The target was the helicase BlpT from Streptococcus halichoeri, possibly a single domain of it.

Target sequence: MEDKKFLETALQKISNFREAVLNDIPDSMDKRKLLGYIDDAISGLKSSKKINNKTFINLERFYQSSSMLIGLSTLRLEGVCYITWRDYDKFHFDHVKPNLKLYGNVFLM

Starting antibody Fv, numbered sequentially along each chain: VH: EVQLQQSGPELVKPGASVKVSCKASGYNFTFSSMYWVKQNHGESLEWIAYINVLTGYKFYNQKFQGKATVTLDKSSSTAFMHLNSLTSEDSAVYYCARVGVLDDFWGQGTLVTVSA VL: QAVVTQESALTTSPGETVTLTCRSSTGAVAGLRDLNWVQEKPDHLFSGLIGVASFRFPGVPARFSGSLTGDKAVLTITGAQTEDEAIYFCALRSNGRLVFGGGTKLTVL

In silico complex, binder last:
């Protein structure tokens, strides 16, 4: 996937998830944590002009931190939140995970 | 380019109803939300309602409960706001707006004038 | 319900740096991160400037920046220009709600 297309697509999908989280989940500390992970990911993508190993590592960190928080908290991803998270999850699997293997093991950072 | 094109101005008598339309283009309408906003003569802004396009979920400012009703026509990418039982206090400019994290787009406004 | 407060009017001169502030009655920290800045020019022309307190929207001049400081959100115009004369609103977003400040009329003389 072309660098510009990748960055724009990632930004849009993570932004769609952010809108759903903000609007459709009751306020809580765990919601604030999740928004924090999302905002960090958005900030990193907006500051990038090209894809590199750091891009994929940062997206993997966002994915793992968010997945762990969702799984271990009382956050319930339903409706728009679930749909938008699944949409990003597919993008992450198709376009982020393969590039982590290509650019080296994330554990060696 | 993102555009929100609103219906034209309305001049009506007290007790009438109006329906403001907001046609969206240039983005994925399905994964979006729409806000409706009133601008009073003193130029203050009041949020009226929120609607999630994907689910149809609606949330109203308590001040506008019973006054405003928002709906969608997904096939035409159009949002609607219906205002009933109009009084002179409803005379204002009304906006649809997409307010988000990556962009913020406003319709051009629809002037509603309620005059005896 | 949150109350959002802004300066009613400010005056500056071309080339000067001016700051506009926005406060929420419910607290400063996480609650202000979901704040947008919007510019209104004559004939009810609304243009978004900043989202998530600091994300400048595409096409917005670089002289506009947003930040959070303690209990307030700040819009900074570095090197104000005559065309920046406008009314500036902040809008706090929470759970589908949108709470506007009263607006700051900026005069550039």

No binder described here was made or assayed; all structures and binding effects are predictions.

## Design 1: heavy Leu102 and light Gly96

Heavy Leu102 was changed to Ala and light Gly96 to Glu. The leucine had rested on target Leu11, Gln12 and Ser15, while the glycine backbone hydrogen-bonded to target Asn23. Judged against the starting antibody, the first template, the pair conferred greatly diminished predicted binding and was discarded. The variant could not be placed reliably. Lost hydrophobic bulk or a new carboxylate near target Asp24 may have been responsible.

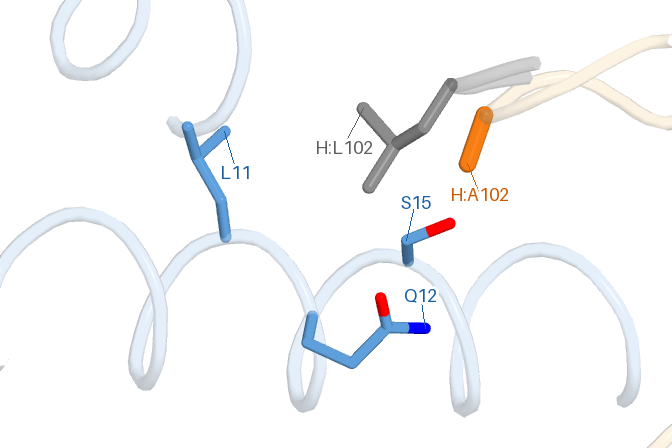
Heavy Leu102 (gray) to Ala (orange), overlaid on the earlier pose beside target Leu11, Gln12 and Ser15 (blue). Dashes in these pictures mark polar contacts in a single prediction; the text follows the consensus of the predictions, so the two can differ.

## Design 2: heavy Thr55 and Gly100

Heavy Thr55, which lay against target Val80, became Asn, and heavy Gly100, which grazed target Glu19, became Thr. Introduced into the template, these substitutions produced a predicted gain in binding and were retained. Asn55 stayed on Val80 and Thr100 packed against Glu19, although light Phe55 left target Lys46. Threonine may have filled a gap, but this design did not separate the two effects.

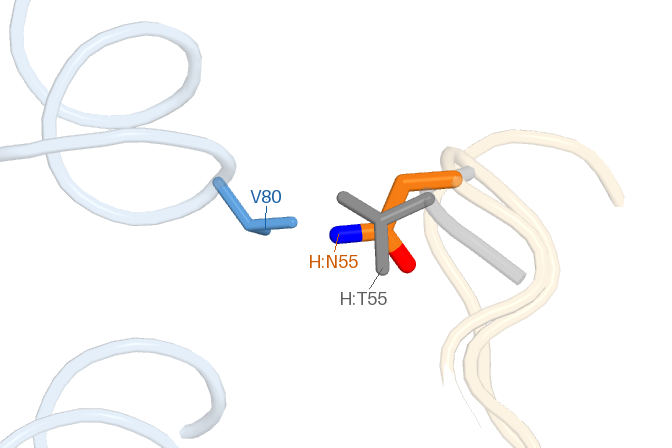
Heavy Thr55 to Asn, with target Val80.

## Design 3: heavy Val101 and Leu102

In heavy CDR3, Val101 was changed to Gly and Leu102 to Phe. The valine had contacted target Ser15, Arg18 and Ile42, and the leucine Leu11, Gln12 and Ser15. For this variant, predicted binding deteriorated sharply, and the template stood. Gly101 kept only the backbone hydrogen bond to target Glu19, while Phe102 moved to Arg18, Ile42 and Lys46. The ring apparently could not replace two aliphatic side chains fitted along the helix.

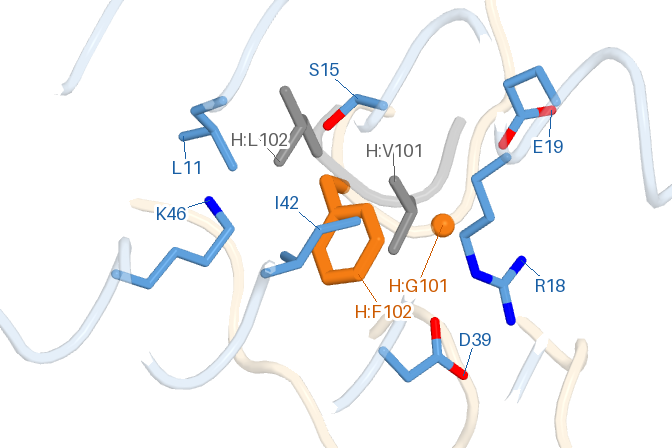
Heavy Val101 to Gly and Leu102 to Phe, with target Leu11, Ser15, Arg18, Glu19, Ile42 and Lys46.

## Design 4: light Asn95 and Gly96

Light Asn95 and Gly96, hydrogen-bonded respectively to the backbone of target Ile25 and to Asn23, both became Arg. The modelled result was a gain in affinity, and this became the template. Arg96 extended the hydrogen bonding and packing at Asn23 and formed a salt bridge with target Asp24. Arg95 lay on Pro26, near the like-charged Lys31. Reaching the acidic end of this helix plausibly outweighed that repulsion and the loss of heavy Tyr50's hydrogen bond to Asn23.

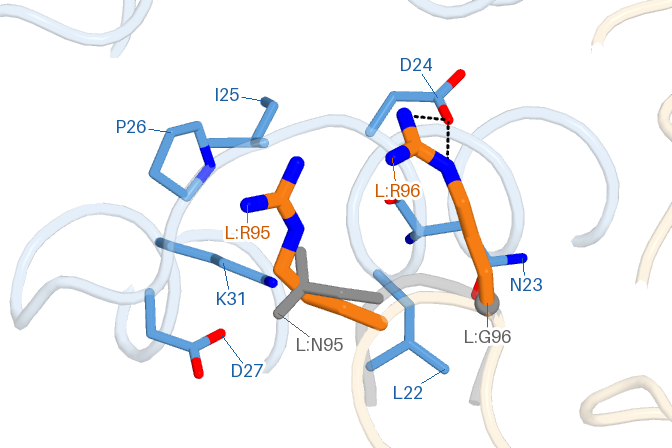
Light Asn95 and Gly96 to Arg, with target Asn23, Asp24, Pro26 and Lys31.

## Design 5: light Phe55

Light Phe55, a CDR2 residue resting on target Ile42 and Ser43, was changed to Glu. Judged against the template, the substitution conferred improved predicted binding and was carried forward. Glu55 formed a salt bridge with target Lys46, suggesting that charge suited this site better than an aromatic ring. Light CDR1 also rearranged: Leu32 settled on target Asp27, Lys31 and Arg32, while Asp34 released Leu22 and Arg32.

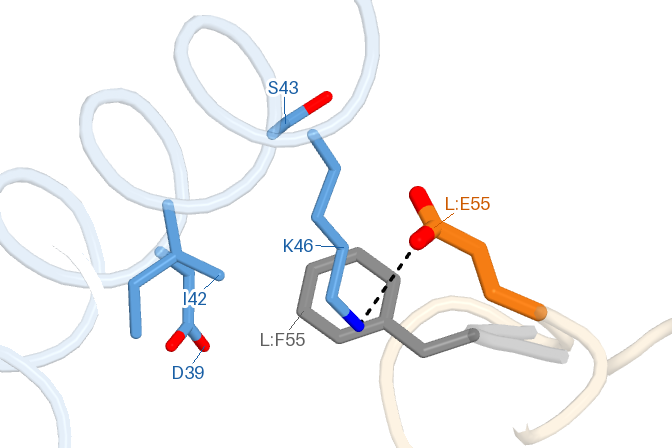
Light Phe55 to Glu, with target Ile42, Ser43 and Lys46.

## Design 6: light Arg93

Light Arg93 was changed to Lys. It had paired with target Glu19 and packed on Leu22, close to the like-charged Arg18. Introduced into the template, lysine produced no net change in predicted binding and was not adopted. It preserved the salt bridge and packing, although heavy Val101 lost its hydrogen bond to Glu19. Either long, positive side chain seemed adequate.

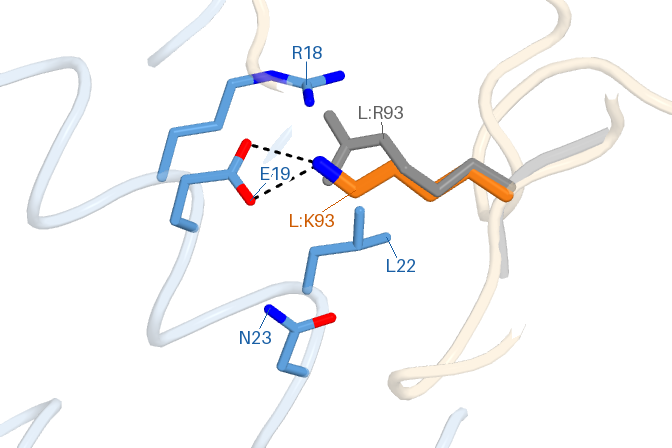
Light Arg93 to Lys, with target Arg18, Glu19 and Leu22.

## Design 7: light Val52 and Glu55

Light Val52, which contacted target Arg18, became Leu, and light Glu55, the partner of target Lys46, became Gln. For this variant, modelled binding deteriorated, so the template was kept. Leu52 shifted to target Asp39, Gln55 merely brushed Ser43 and Lys46, and light Leu32 lost its packing. A neutral amide cannot form a salt bridge, which offered one explanation, though the larger leucine may also have contributed.

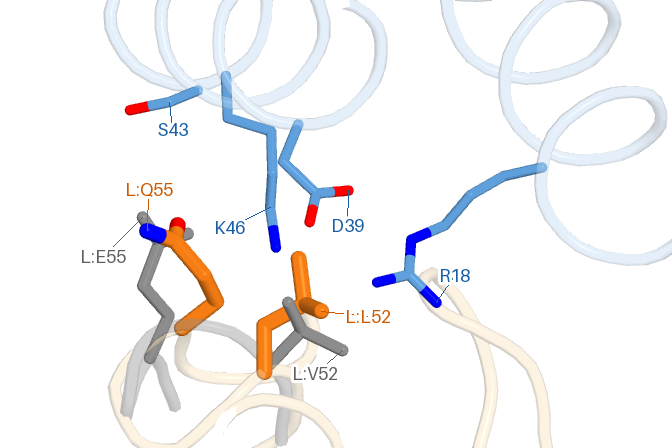
Light Val52 to Leu and Glu55 to Gln, with target Arg18, Asp39, Ser43 and Lys46.

## Design 8: heavy Phe31 and light Asp34

Heavy Phe31, which covered target Ile83 and Thr84, was changed to Ser, and light Asp34, which paired with target Arg18, to Tyr. The prediction was a large loss in affinity, and neither was kept. Ser31 only grazed target Asn16, while Tyr34 took light Arg93's place on Leu22. The design probably suffered from surrendering hydrophobic packing and a salt bridge together.

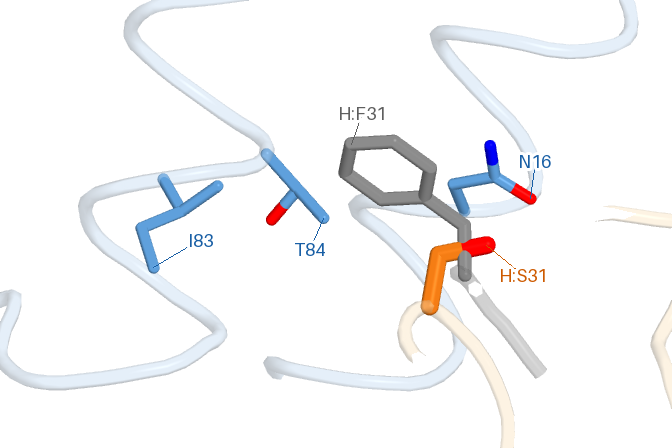
Heavy Phe31 to Ser, with target Asn16, Ile83 and Thr84.

## Design 9: heavy Thr100

Heavy Thr100, packed against target Glu19, was returned to Gly. Judged against the template, the reversion conferred greatly diminished predicted binding, and threonine stayed. Glycine scarcely reached Glu19, and no other contact changed. This isolated one substitution from Design 2 and suggested that threonine mattered by filling space and perhaps by stiffening heavy CDR3.

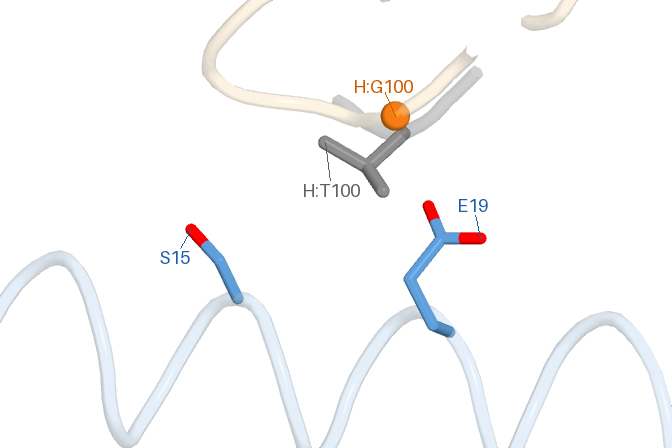
Heavy Thr100 to Gly, with target Ser15 and Glu19.

## Design 10: heavy Asn55 and light Leu32

Heavy Asn55, on target Val80, was returned to Thr, and light Leu32, on target Asp27, Lys31 and Arg32, became Trp. Introduced into the template, the pair produced a predicted loss in binding and was set aside. Thr55 still met Val80, though heavy Leu54 no longer did, and Trp32 found no stable contact. The indole may have been too bulky, but the reversion could not be excluded as a cause.

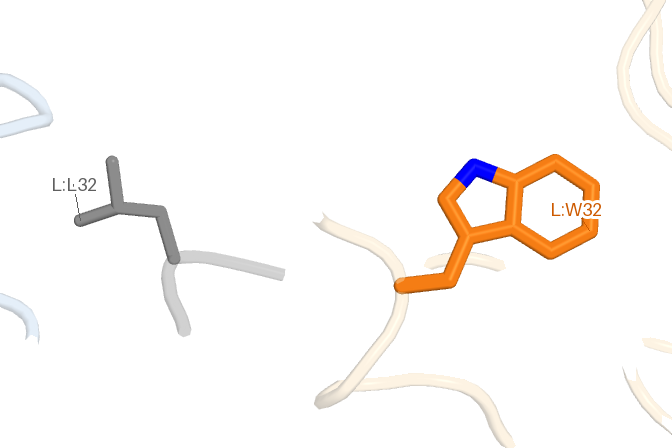
Light Leu32 to Trp, with the old binder overlaid on the new pose and no target residue near enough to draw.

## Design 11: heavy Leu102 and light Asp34

Heavy Leu102, then on target Leu11 and Ser15, was changed to Asp, and light Asp34, paired with target Arg18, to Pro. For this variant, predicted binding deteriorated severely, leaving the template unchanged. No dependable pose emerged. Aspartate presumably suited the greasy surface at Leu11 poorly, while proline removed a complementary charge and may have distorted its loop.

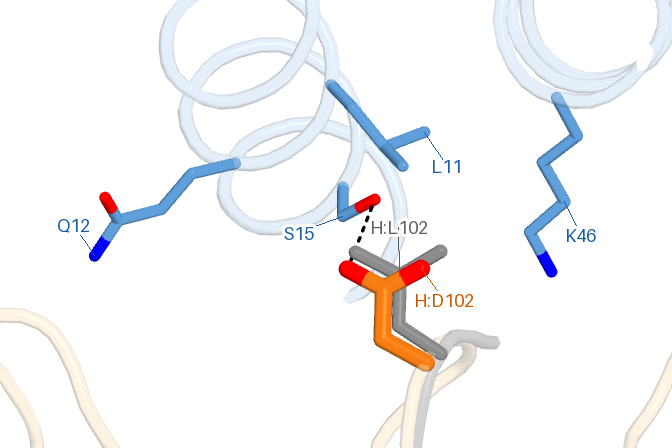
Heavy Leu102 to Asp, with target Leu11, Gln12, Ser15 and Lys46.

## Design 12: heavy Arg98 and light Ser94

Heavy Arg98 became Lys and light Ser94 became Gly. Both had been peripheral, the arginine brushing target Gln12 and the serine Leu22 and Asn23. The computed outcome was a gain in affinity, making this the template. Lys98 made no lasting contact and Gly94 remained marginal, so their own contacts did not explain the result. The effect may have been indirect, since light Arg33 gained a salt bridge with target Asp27, albeit near the like-charged Lys31.

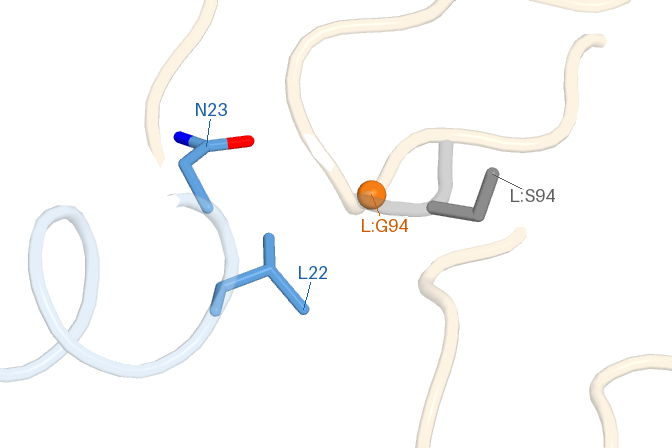
Light Ser94 to Gly, with target Leu22 and Asn23.

## Design 13: an acid at light Gly31

Light Gly31, in slight contact with target Arg32 and Leu35, was changed to Asp. Judged against the template, the substitution conferred diminished predicted binding and was dropped. Asp31 did not engage the target, despite the nearby arginine. Light Leu32 lost its packing and light Arg33 paired with target Asp39, suggesting that the added side chain had reshaped the loop.

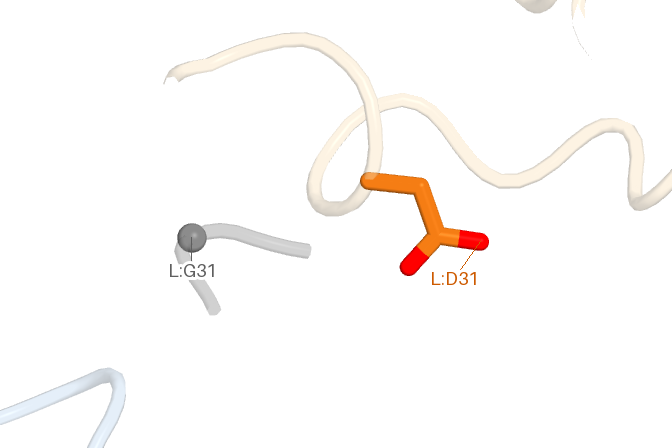
Light Gly31 to Asp, with the old binder overlaid on the new pose and no target residue near enough to draw.

## Design 14: a hydroxyl at light Gly31

The same glycine, beside target Arg32 and Leu35, was changed to Thr. Introduced into the template, threonine produced a predicted loss in binding and was not retained. It made no consistent contact, and again light Leu32 disengaged while light Arg33 reached target Asp39. Because neutral and acidic residues behaved alike, the loop probably depended on glycine's small size or backbone freedom.

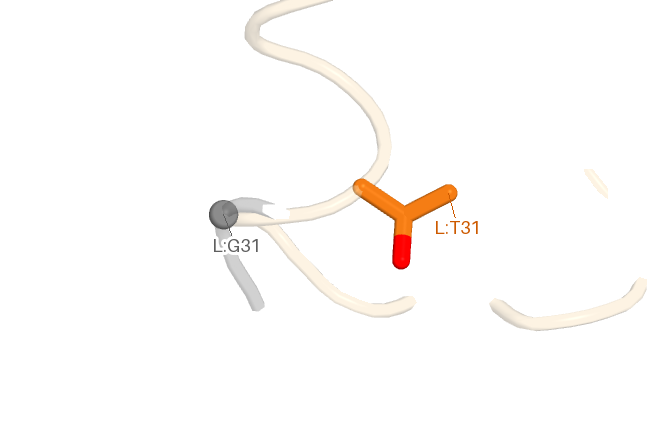
Light Gly31 to Thr, with the old binder overlaid on the new pose and no target residue near enough to draw.

## Design 15: light Gly31 and Arg96

Light Gly31, bordering target Arg32 and Leu35, became Tyr, and light Arg96, which held target Asn23 and Asp24, became Asn. For this variant, modelled binding deteriorated markedly, and it was not adopted. Tyr31 only skimmed target Asp27, which light Leu32 released. Asn96 stayed on Asn23 but lacked the salt bridge to Asp24, and heavy Phe31 and Tyr50 left Ile83 and Asn23, respectively. A disturbed loop and a lost charge likely compounded each other.

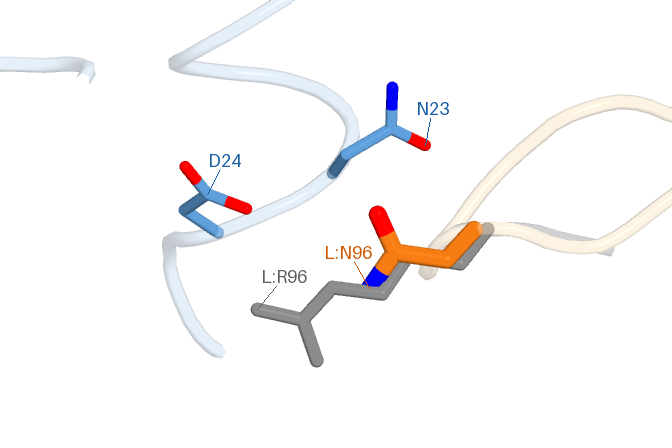
Light Arg96 to Asn, with target Asn23 and Asp24.

## What the predictions favored

Design 12 was the best overall and was predicted to bind far better than the starting antibody. It carried heavy Asn55, Lys98 and Thr100 and light Glu55, Gly94, Arg95 and Arg96.

Final sequence: VH: EVQLQQSGPELVKPGASVKVSCKASGYNFTFSSMYWVKQNHGESLEWIAYINVLNGYKFYNQKFQGKATVTLDKSSSTAFMHLNSLTSEDSAVYYCAKVTVLDDFWGQGTLVTVSA VL: QAVVTQESALTTSPGETVTLTCRSSTGAVAGLRDLNWVQEKPDHLFSGLIGVASERFPGVPARFSGSLTGDKAVLTITGAQTEDEAIYFCALRGRRRLVFGGGTKLTVL

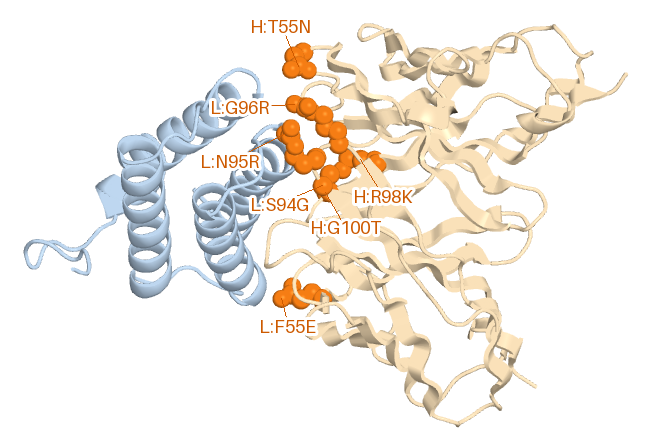
The final complex, with the target pale blue, the binder pale orange and the substituted side chains as orange spheres.

The predictions favored a heavy chain that supplied close packing: Thr100 against target Glu19, aliphatic Val101 and Leu102 along the helix from Leu11 to Arg18, and hydrophobic Phe31 and Leu54 around target Ile83.

From the light chain they favored complementary charge: Asp34 for target Arg18, Glu55 for Lys46, Arg or Lys at position 93 for Glu19, and Arg96 for Asp24. Light Arg95 added hydrogen bonds to the target backbone, and light Leu32 packed on target Asp27, Lys31 and Arg32.

The clearest changes to avoid were glycine at heavy position 100 and an added side chain at light position 31. On the weaker evidence of paired substitutions, the predictions also disfavored replacing heavy Phe31, Val101 or Leu102, enlarging light Leu32, or removing the charge of light Asp34, Glu55 or Arg96.